An arginine, long and positively charged, sits on a strand of the target, an acyl dehydratase from Actinoplanes, just past a pair of prolines and two greasy side chains. The binder facing this stretch is a nanobody. None of these designs has been made or tested: structures and binding effects alike are predicted.

Target sequence: MSSVEFPPLIRTIELPDMIAYAGATWDWHRLHYDAGYLSDHGLDRPVVDGQVFGAYLAIALRGWFGPAAVITDLSFRFRSLVFAGETIRCLGEPRRLDATTAEMDLRVEVADDGRLAVAPASATVRLP

Starting nanobody: EVQLVESGGGLVQAGGSLRLSCVASGITIDNNQMAWYRQPPGNERDWVATIYRTIIEYADSVKGRFTVSRDNAKNTLYLQMNSLEPEDTATYYCWDKDLLIWGQGTLVTVSS

That arginine is the target's Arg11. Its strand also carries Leu9, Ile10 and Thr12, with Glu5, Phe6, Pro7, Pro8 and Glu14 in loops on either side. The site further includes the target's strand residues Thr87 and Arg89 and a helix bearing Ile59 and Gly63.

Numbering runs sequentially along each chain, not by an antibody scheme. Every round mutates the current lead, the best nanobody so far, which at first is the starting design.

## Round 1: Ile55→Val

Q: Is the Ile55→Val variant predicted to hold onto the target as well as before?

A: No, far less well, so the starting design stays. The binder's Ile55, in CDR2, packs against the target's Ile10 and Thr87. Valine is similarly greasy but one carbon shorter, and the variant has no reliable pose. Reach may matter here.

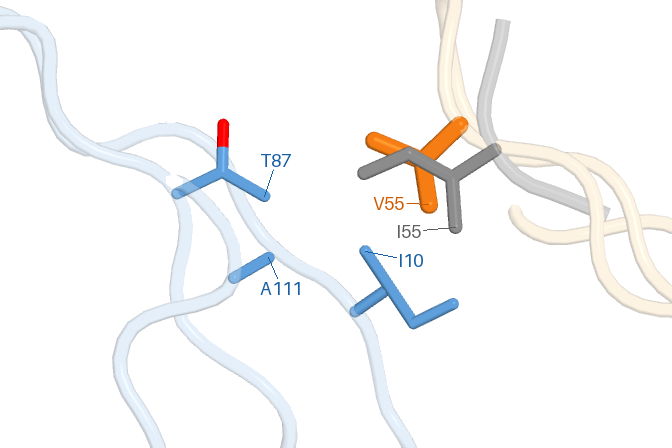
Ile55→Val near the target's Ile10, Thr87 and Ala111, with the old side chain gray, the new one orange and target residues blue. Here and below, any dashes link polar atoms that lie close in one sampled model; the text goes by what most predictions agree on, which may be fewer bonds.

## Round 2: Tyr52→His

Q: What does Tyr52→His do to predicted binding?

A: It impairs it severely and is dropped. Tyr52, in the binder's CDR2, lies against the target's Ile10 and Arg11 and hydrogen-bonds to the backbone of Thr12. Histidine's smaller ring probably cannot do both jobs, and no dependable complex emerges.

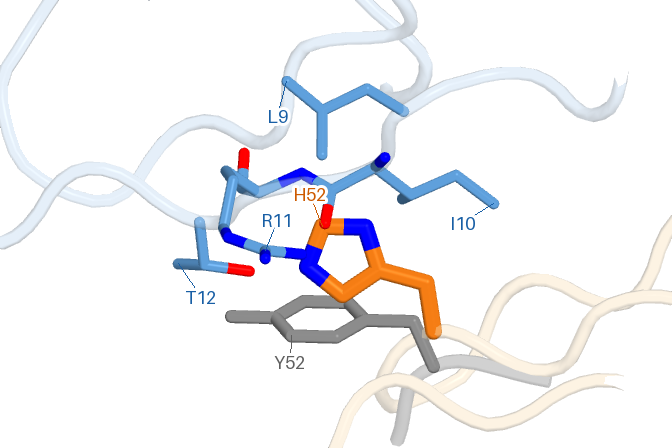
Tyr52→His, overlaid on the lead's pose, beside the target's Leu9, Ile10, Arg11 and Thr12.

## Round 3: Arg53→His

Q: True or false: the Arg53→His variant is predicted to bind less tightly than the current lead.

A: True, by a wide margin, and the lead stands. The binder's Arg53, in CDR2, rests on and hydrogen-bonds to the target's Thr12 and forms a salt bridge with Glu14. Histidine is shorter and mostly uncharged, which may explain why the variant cannot be placed with confidence.

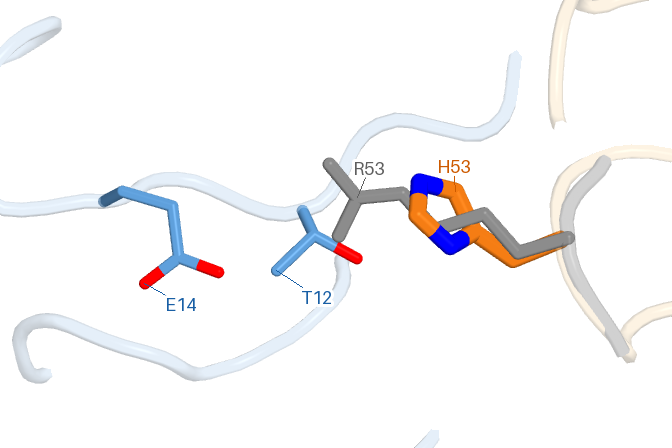
Arg53→His, overlaid on the lead's pose, with the target's Thr12 and Glu14.

## Round 4: Gln33→Asp and Thr54→Asp

Q: Is the variant with Gln33→Asp and Thr54→Asp modelled as a stronger binder than the current lead, or a weaker one?

A: A much weaker one, with no settled pose, and neither mutation is kept. The binder's Gln33, in CDR1, hydrogen-bonds to the target's Arg11 and to the backbone of Pro8 and Ile10, while packing on Ile10. Its Thr54, in CDR2, has no lasting contact. Gln33 has more to lose, but this round cannot separate the two.

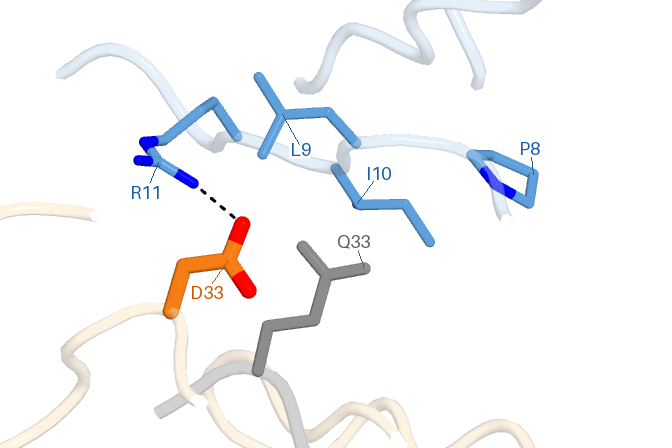
Gln33→Asp beside the target's Pro8, Leu9, Ile10 and Arg11.

## Round 5: Gln33→Asp

Q: With Gln33→Asp alone, is the nanobody expected to hold on as well as before?

A: No, far less well, and it is set aside. This mutation by itself is enough to leave the pose uncertain. Aspartate might seem a good partner for the target's Arg11, but it is shorter than glutamine and cannot donate a hydrogen bond, so it probably misses the strand's backbone.

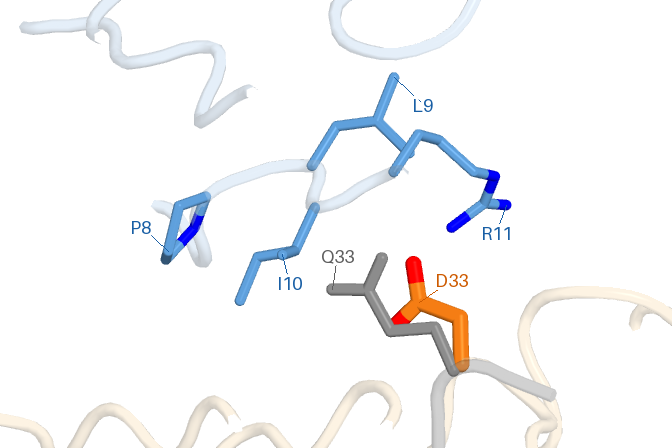
Gln33→Asp, overlaid on the lead's pose, with the target's Pro8, Leu9, Ile10 and Arg11.

## Round 6: Arg53→Thr

Q: How does Arg53→Thr affect modelled binding?

A: It weakens it greatly, leaving the lead unchanged. Threonine can hydrogen-bond, but it has neither arginine's reach toward the target's Thr12 nor a charge for Glu14. As with histidine, no convincing complex results.

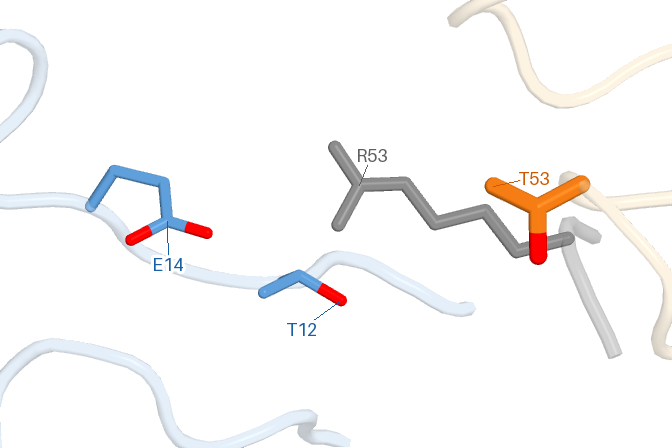
Arg53→Thr near the target's Thr12 and Glu14.

## Round 7: Tyr52→Phe and Arg53→Tyr

Q: True or false: combining Tyr52→Phe with Arg53→Tyr loosens predicted binding.

A: True, drastically, and both are discarded. Phenylalanine lacks the hydroxyl that presumably bonds to the backbone of the target's Thr12, and tyrosine cannot form a salt bridge with Glu14. Either loss could account for the unresolved pose.

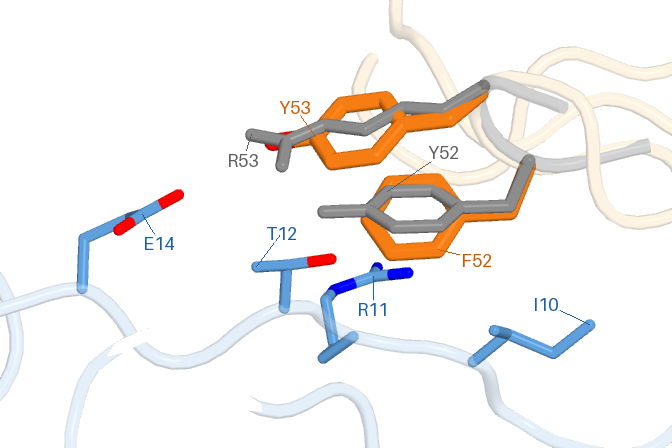
Tyr52→Phe and Arg53→Tyr, overlaid on the lead's pose, with the target's Ile10, Arg11, Thr12 and Glu14.

## Round 8: Asp98→Gln

Q: Does Asp98→Gln make a stronger or a weaker predicted binder?

A: A far weaker one, so aspartate stays. The binder's Asp98, in CDR3, forms a salt bridge with the target's Arg11. Glutamine is polar but neutral, and the variant finds no firm placement, suggesting that the charge matters.

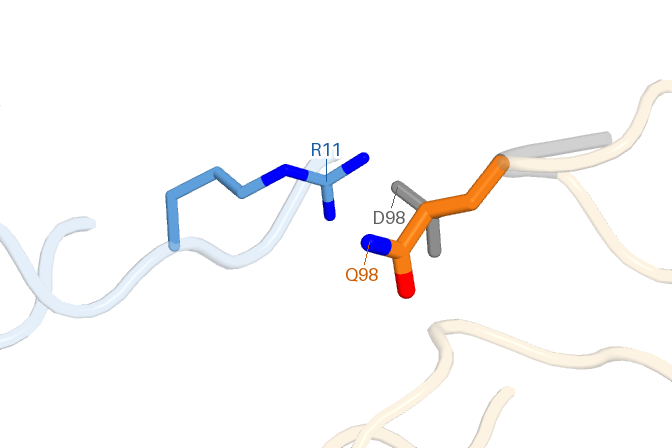
Asp98→Gln, overlaid on the lead's pose, facing the target's Arg11.

## Round 9: Arg53→Gln and Ile55→Val

Q: With Arg53→Gln and Ile55→Val, is the predicted grip as good as before?

A: No, it is much poorer, and the pair is dropped. Glutamine removes the charge facing the target's Glu14, while valine shortens the side chain against Ile10 and Thr87. Valine alone already unsettles the pose, so the same result here says little about glutamine.

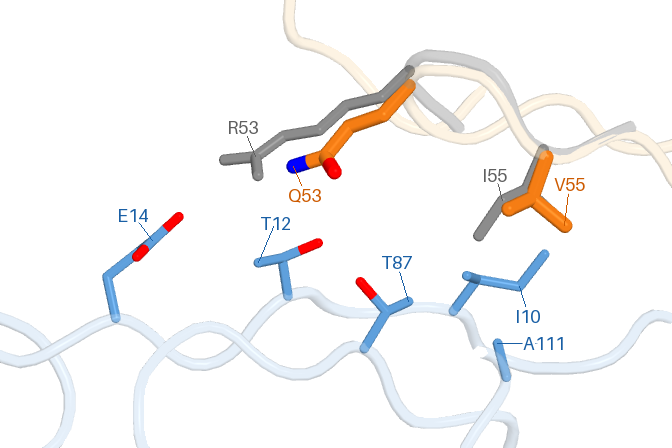
Arg53→Gln and Ile55→Val, overlaid on the lead's pose, with the target's Ile10, Thr12, Glu14, Thr87 and Ala111.

## Round 10: Ala59→Lys

Q: What does Ala59→Lys do to computed binding?

A: It leaves it about the same and is not carried forward. The binder's Ala59, in CDR2, only grazes the target's Glu5, and lysine does likewise. Opposite charges are close, yet no salt bridge appears.

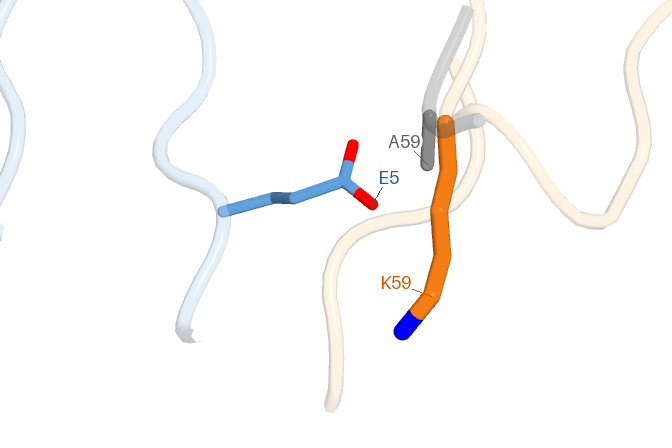
Ala59→Lys near the target's Glu5.

## Round 11: Glu57→Gln and Asp98→Ser

Q: True or false: the variant with Glu57→Gln and Asp98→Ser is expected to bind less tightly than the current lead.

A: True, much less tightly, and the lead holds. The binder's Glu57, in CDR2, packs on the target's Pro8 and pairs with Arg89, while its Asp98 pairs with the target's Arg11. Both charges go at once, so the loss of a credible pose cannot be assigned to either.

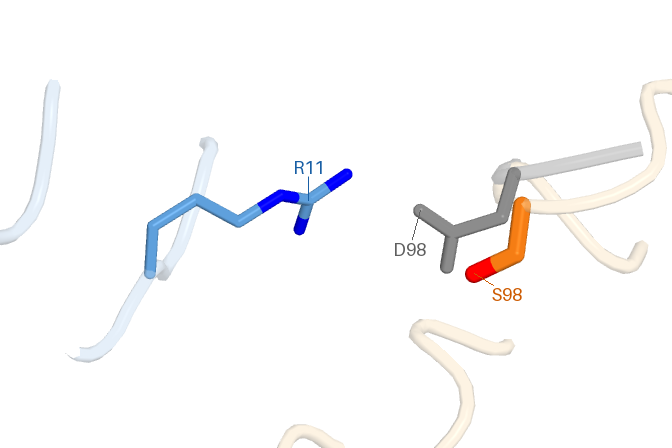
Asp98→Ser, overlaid on the lead's pose, with the target's Arg11.

## Round 12: Ile56→Thr

Q: Which describes the Ile56→Thr variant, a stronger predicted binder or a weaker one?

A: A stronger one, and it becomes the current lead. Neither side chain at this CDR2 position keeps steady contact with the target, so the contacts do not explain the gain. Threonine has a similar branched shape but is more polar, and might suit the binder's own surface better.

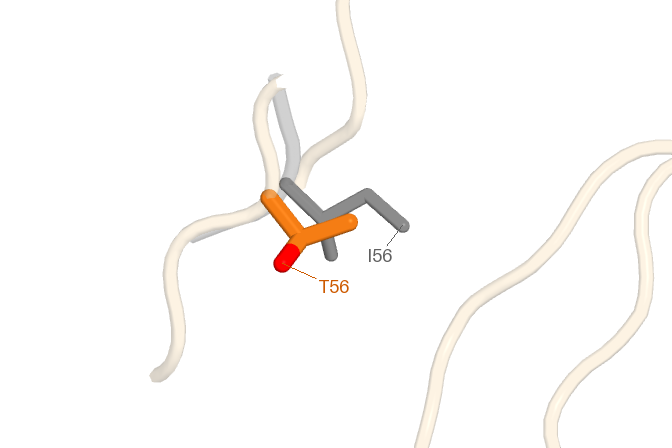
Ile56→Thr, with no target residue close enough to be drawn.

## Round 13: Ile55→Tyr

Q: Is the Ile55→Tyr variant modelled as holding on as well as the current lead?

A: No, far less well, and it is dropped. In this lead the binder's Ile55 packs on the target's Ile10, whereas with tyrosine the pose is indeterminate. Since both a smaller and a larger side chain fare badly, the spot seems to need a close match in shape.

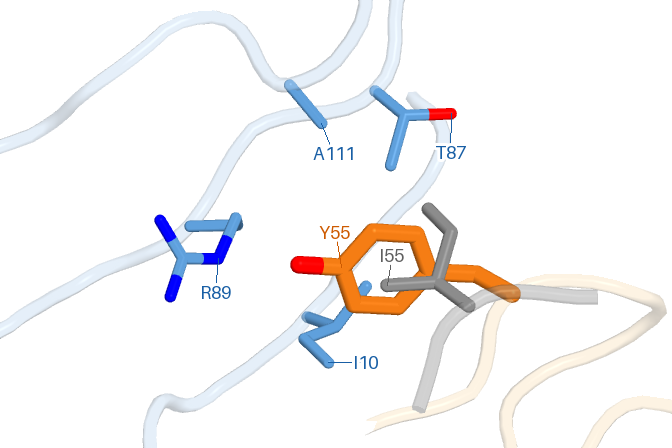
Ile55→Tyr among the target's Ile10, Thr87, Arg89 and Ala111.

## Round 14: Asp98→Leu

Q: What is the predicted effect of Asp98→Leu on binding?

A: It impairs it badly and is not kept. Leucine resembles aspartate in outline but offers only hydrocarbon to the target's Arg11, and no trustworthy pose is found. As with glutamine, the missing salt bridge is the likely cause.

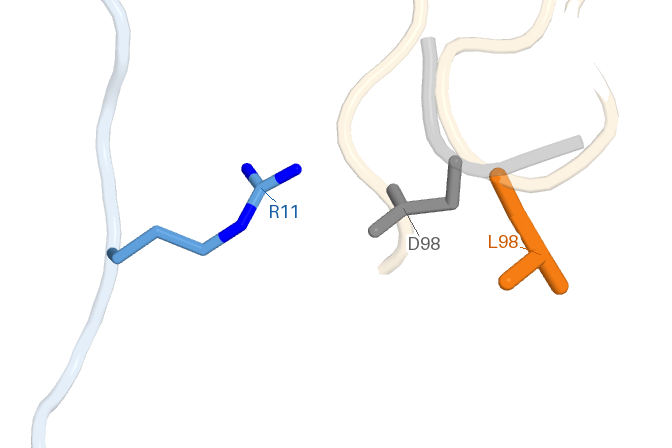
Asp98→Leu, overlaid on the lead's pose, beside the target's Arg11.

## Round 15: Arg53→Ile

Q: True or false: Arg53→Ile lowers predicted affinity.

A: True, steeply, so arginine remains. Isoleucine could in principle pack on the target's Thr12, but it can neither hydrogen-bond there nor pair with Glu14, and the placement is again unreliable. The replacements tried here all lack a long, positively charged side chain, which is plausibly what counts.

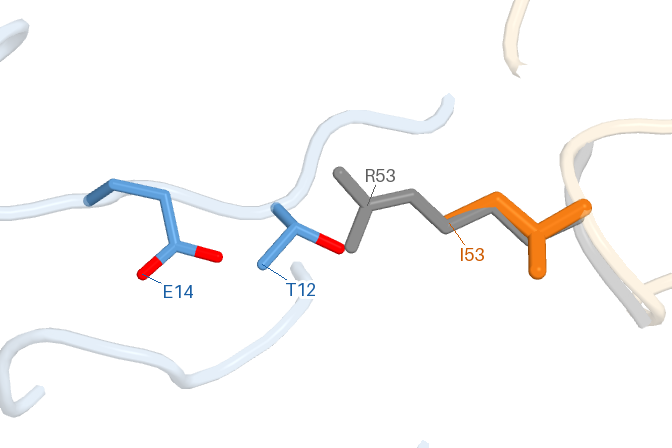
Arg53→Ile, overlaid on the lead's pose, near the target's Thr12 and Glu14.

## Round 16: Tyr58→Asn and Leu100→Asn

Q: Do Tyr58→Asn and Leu100→Asn together give a stronger or a weaker modelled binder?

A: A stronger one, and both enter the current lead. In the binder's CDR2, Tyr58 brushes the target's Glu5, while Asn58 makes no steady contact. In its CDR3, Leu100 has no regular partner, while Asn100 just reaches the target's Pro67.

Elsewhere, the binder's Tyr37 now packs on the target's Pro7, and its Trp95 on the target's Gly63. A small shift in seating may explain the gain, though neither mutation can be credited alone.

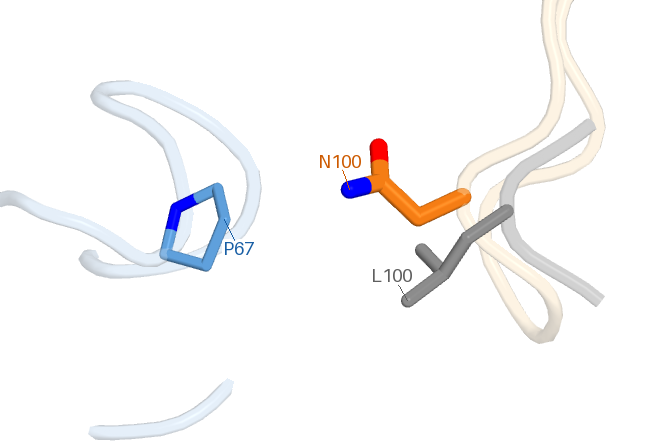
Leu100→Asn near the target's Pro67.

## Round 17: Gln33→Glu and Lys97→Gln

Q: With Gln33→Glu and Lys97→Gln, is the nanobody predicted to hold on as well as before?

A: Yes, about as well, but the lead is not replaced. The binder's Glu33 turns the hydrogen bond with the target's Arg11 into a salt bridge. It keeps the packing and backbone bond at Ile10 and adds packing on Leu9, but loses the bond to Pro8.

In the binder's CDR3, Lys97 packs on the target's Leu9 and hydrogen-bonds to the backbone of Ile59, whereas Gln97 keeps only the packing. The binder's Thr50 also loses touch with the target's Pro7. Gains and losses may cancel. Glutamate is tolerated in this pairing, hinting that aspartate's problem is length more than charge.

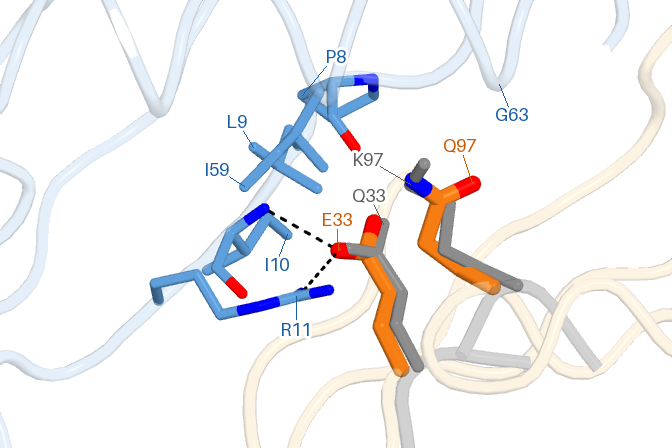
Gln33→Glu and Lys97→Gln with the target's Pro8, Leu9, Ile10, Arg11, Ile59 and Gly63.

## Round 18: Ile55→Tyr

Q: What does Ile55→Tyr do to predicted binding now that the lead carries Asn58 and Asn100?

A: It again impairs it severely and is dropped. The binder's Ile55 lies against the target's Ile10 and Thr87, and tyrosine yields no well-defined complex. The changes elsewhere apparently make no room for a large, flat ring.

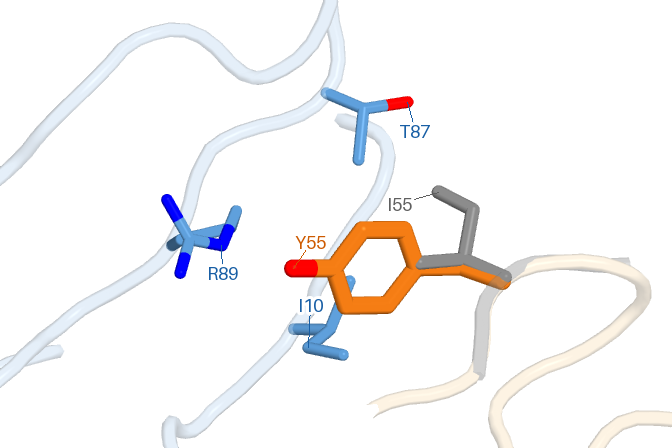
Ile55→Tyr, overlaid on the lead's pose, with the target's Ile10, Thr87 and Arg89.

## Round 19: Lys97→Phe

Q: True or false: the Lys97→Phe variant is predicted to bind less tightly than the current lead.

A: False; it is predicted to bind more tightly and takes the lead. Phenylalanine gives up lysine's hydrogen bond to the backbone of the target's Ile59, keeps the packing on Leu9 and adds packing on Gly63. Glycine has no side chain, leaving helix surface open for a flat ring. That nonpolar fit probably outweighs the lost bond.

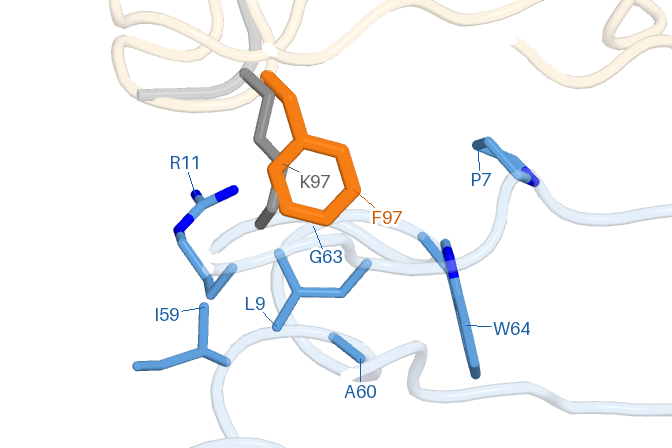
Lys97→Phe among the target's Pro7, Leu9, Arg11, Ile59, Ala60, Gly63 and Trp64.

## What the target wants

The best design overall carries Ile56→Thr, Tyr58→Asn, Leu100→Asn and Lys97→Phe. Its interface is modelled with confidence, and its predicted binding is far better than the starting nanobody's.

Final nanobody: EVQLVESGGGLVQAGGSLRLSCVASGITIDNNQMAWYRQPPGNERDWVATIYRTITENADSVKGRFTVSRDNAKNTLYLQMNSLEPEDTATYYCWDFDLNIWGQGTLVTVSS

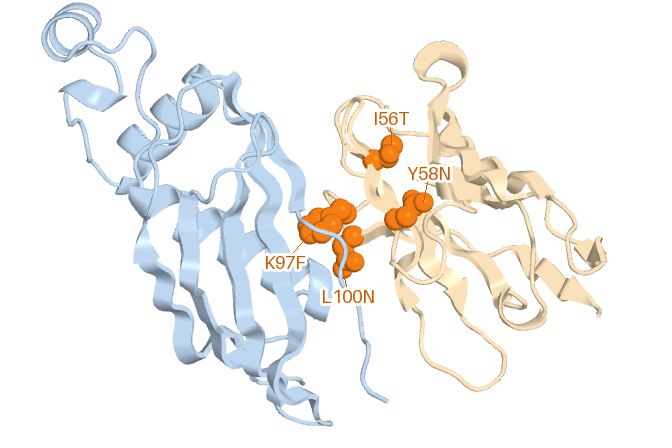
The whole final complex, with the target pale blue, the binder pale orange and side chains that differ from the start as orange spheres.

The predictions favor a binder that closely fits the target's strand from Leu9 to Thr12. On the binder, that means glutamine's length and hydrogen bonding at position 33, tyrosine at 52 and isoleucine at 55, all gathered around the target's Ile10.

They also favor opposite charges that can reach each other: the binder's Asp98 with the target's Arg11, and its Arg53 with the target's Glu14. The binder's Glu57 pairs with the target's Arg89 too, though it is never mutated alone.

Aromatic rings cover the edges. The binder's framework Trp47 lies along the target's loop from Glu5 to Pro8, and its Phe97 spans the target's Leu9 and Gly63, with the binder's Trp95 alongside. Small polar residues are favored at the binder's peripheral position 56 and, as a pair, at 58 and 100.

The predictions argue against shortening the binder's side chains at 33 or 52, shrinking or enlarging the one at 55, or removing the charge at 53 or 98.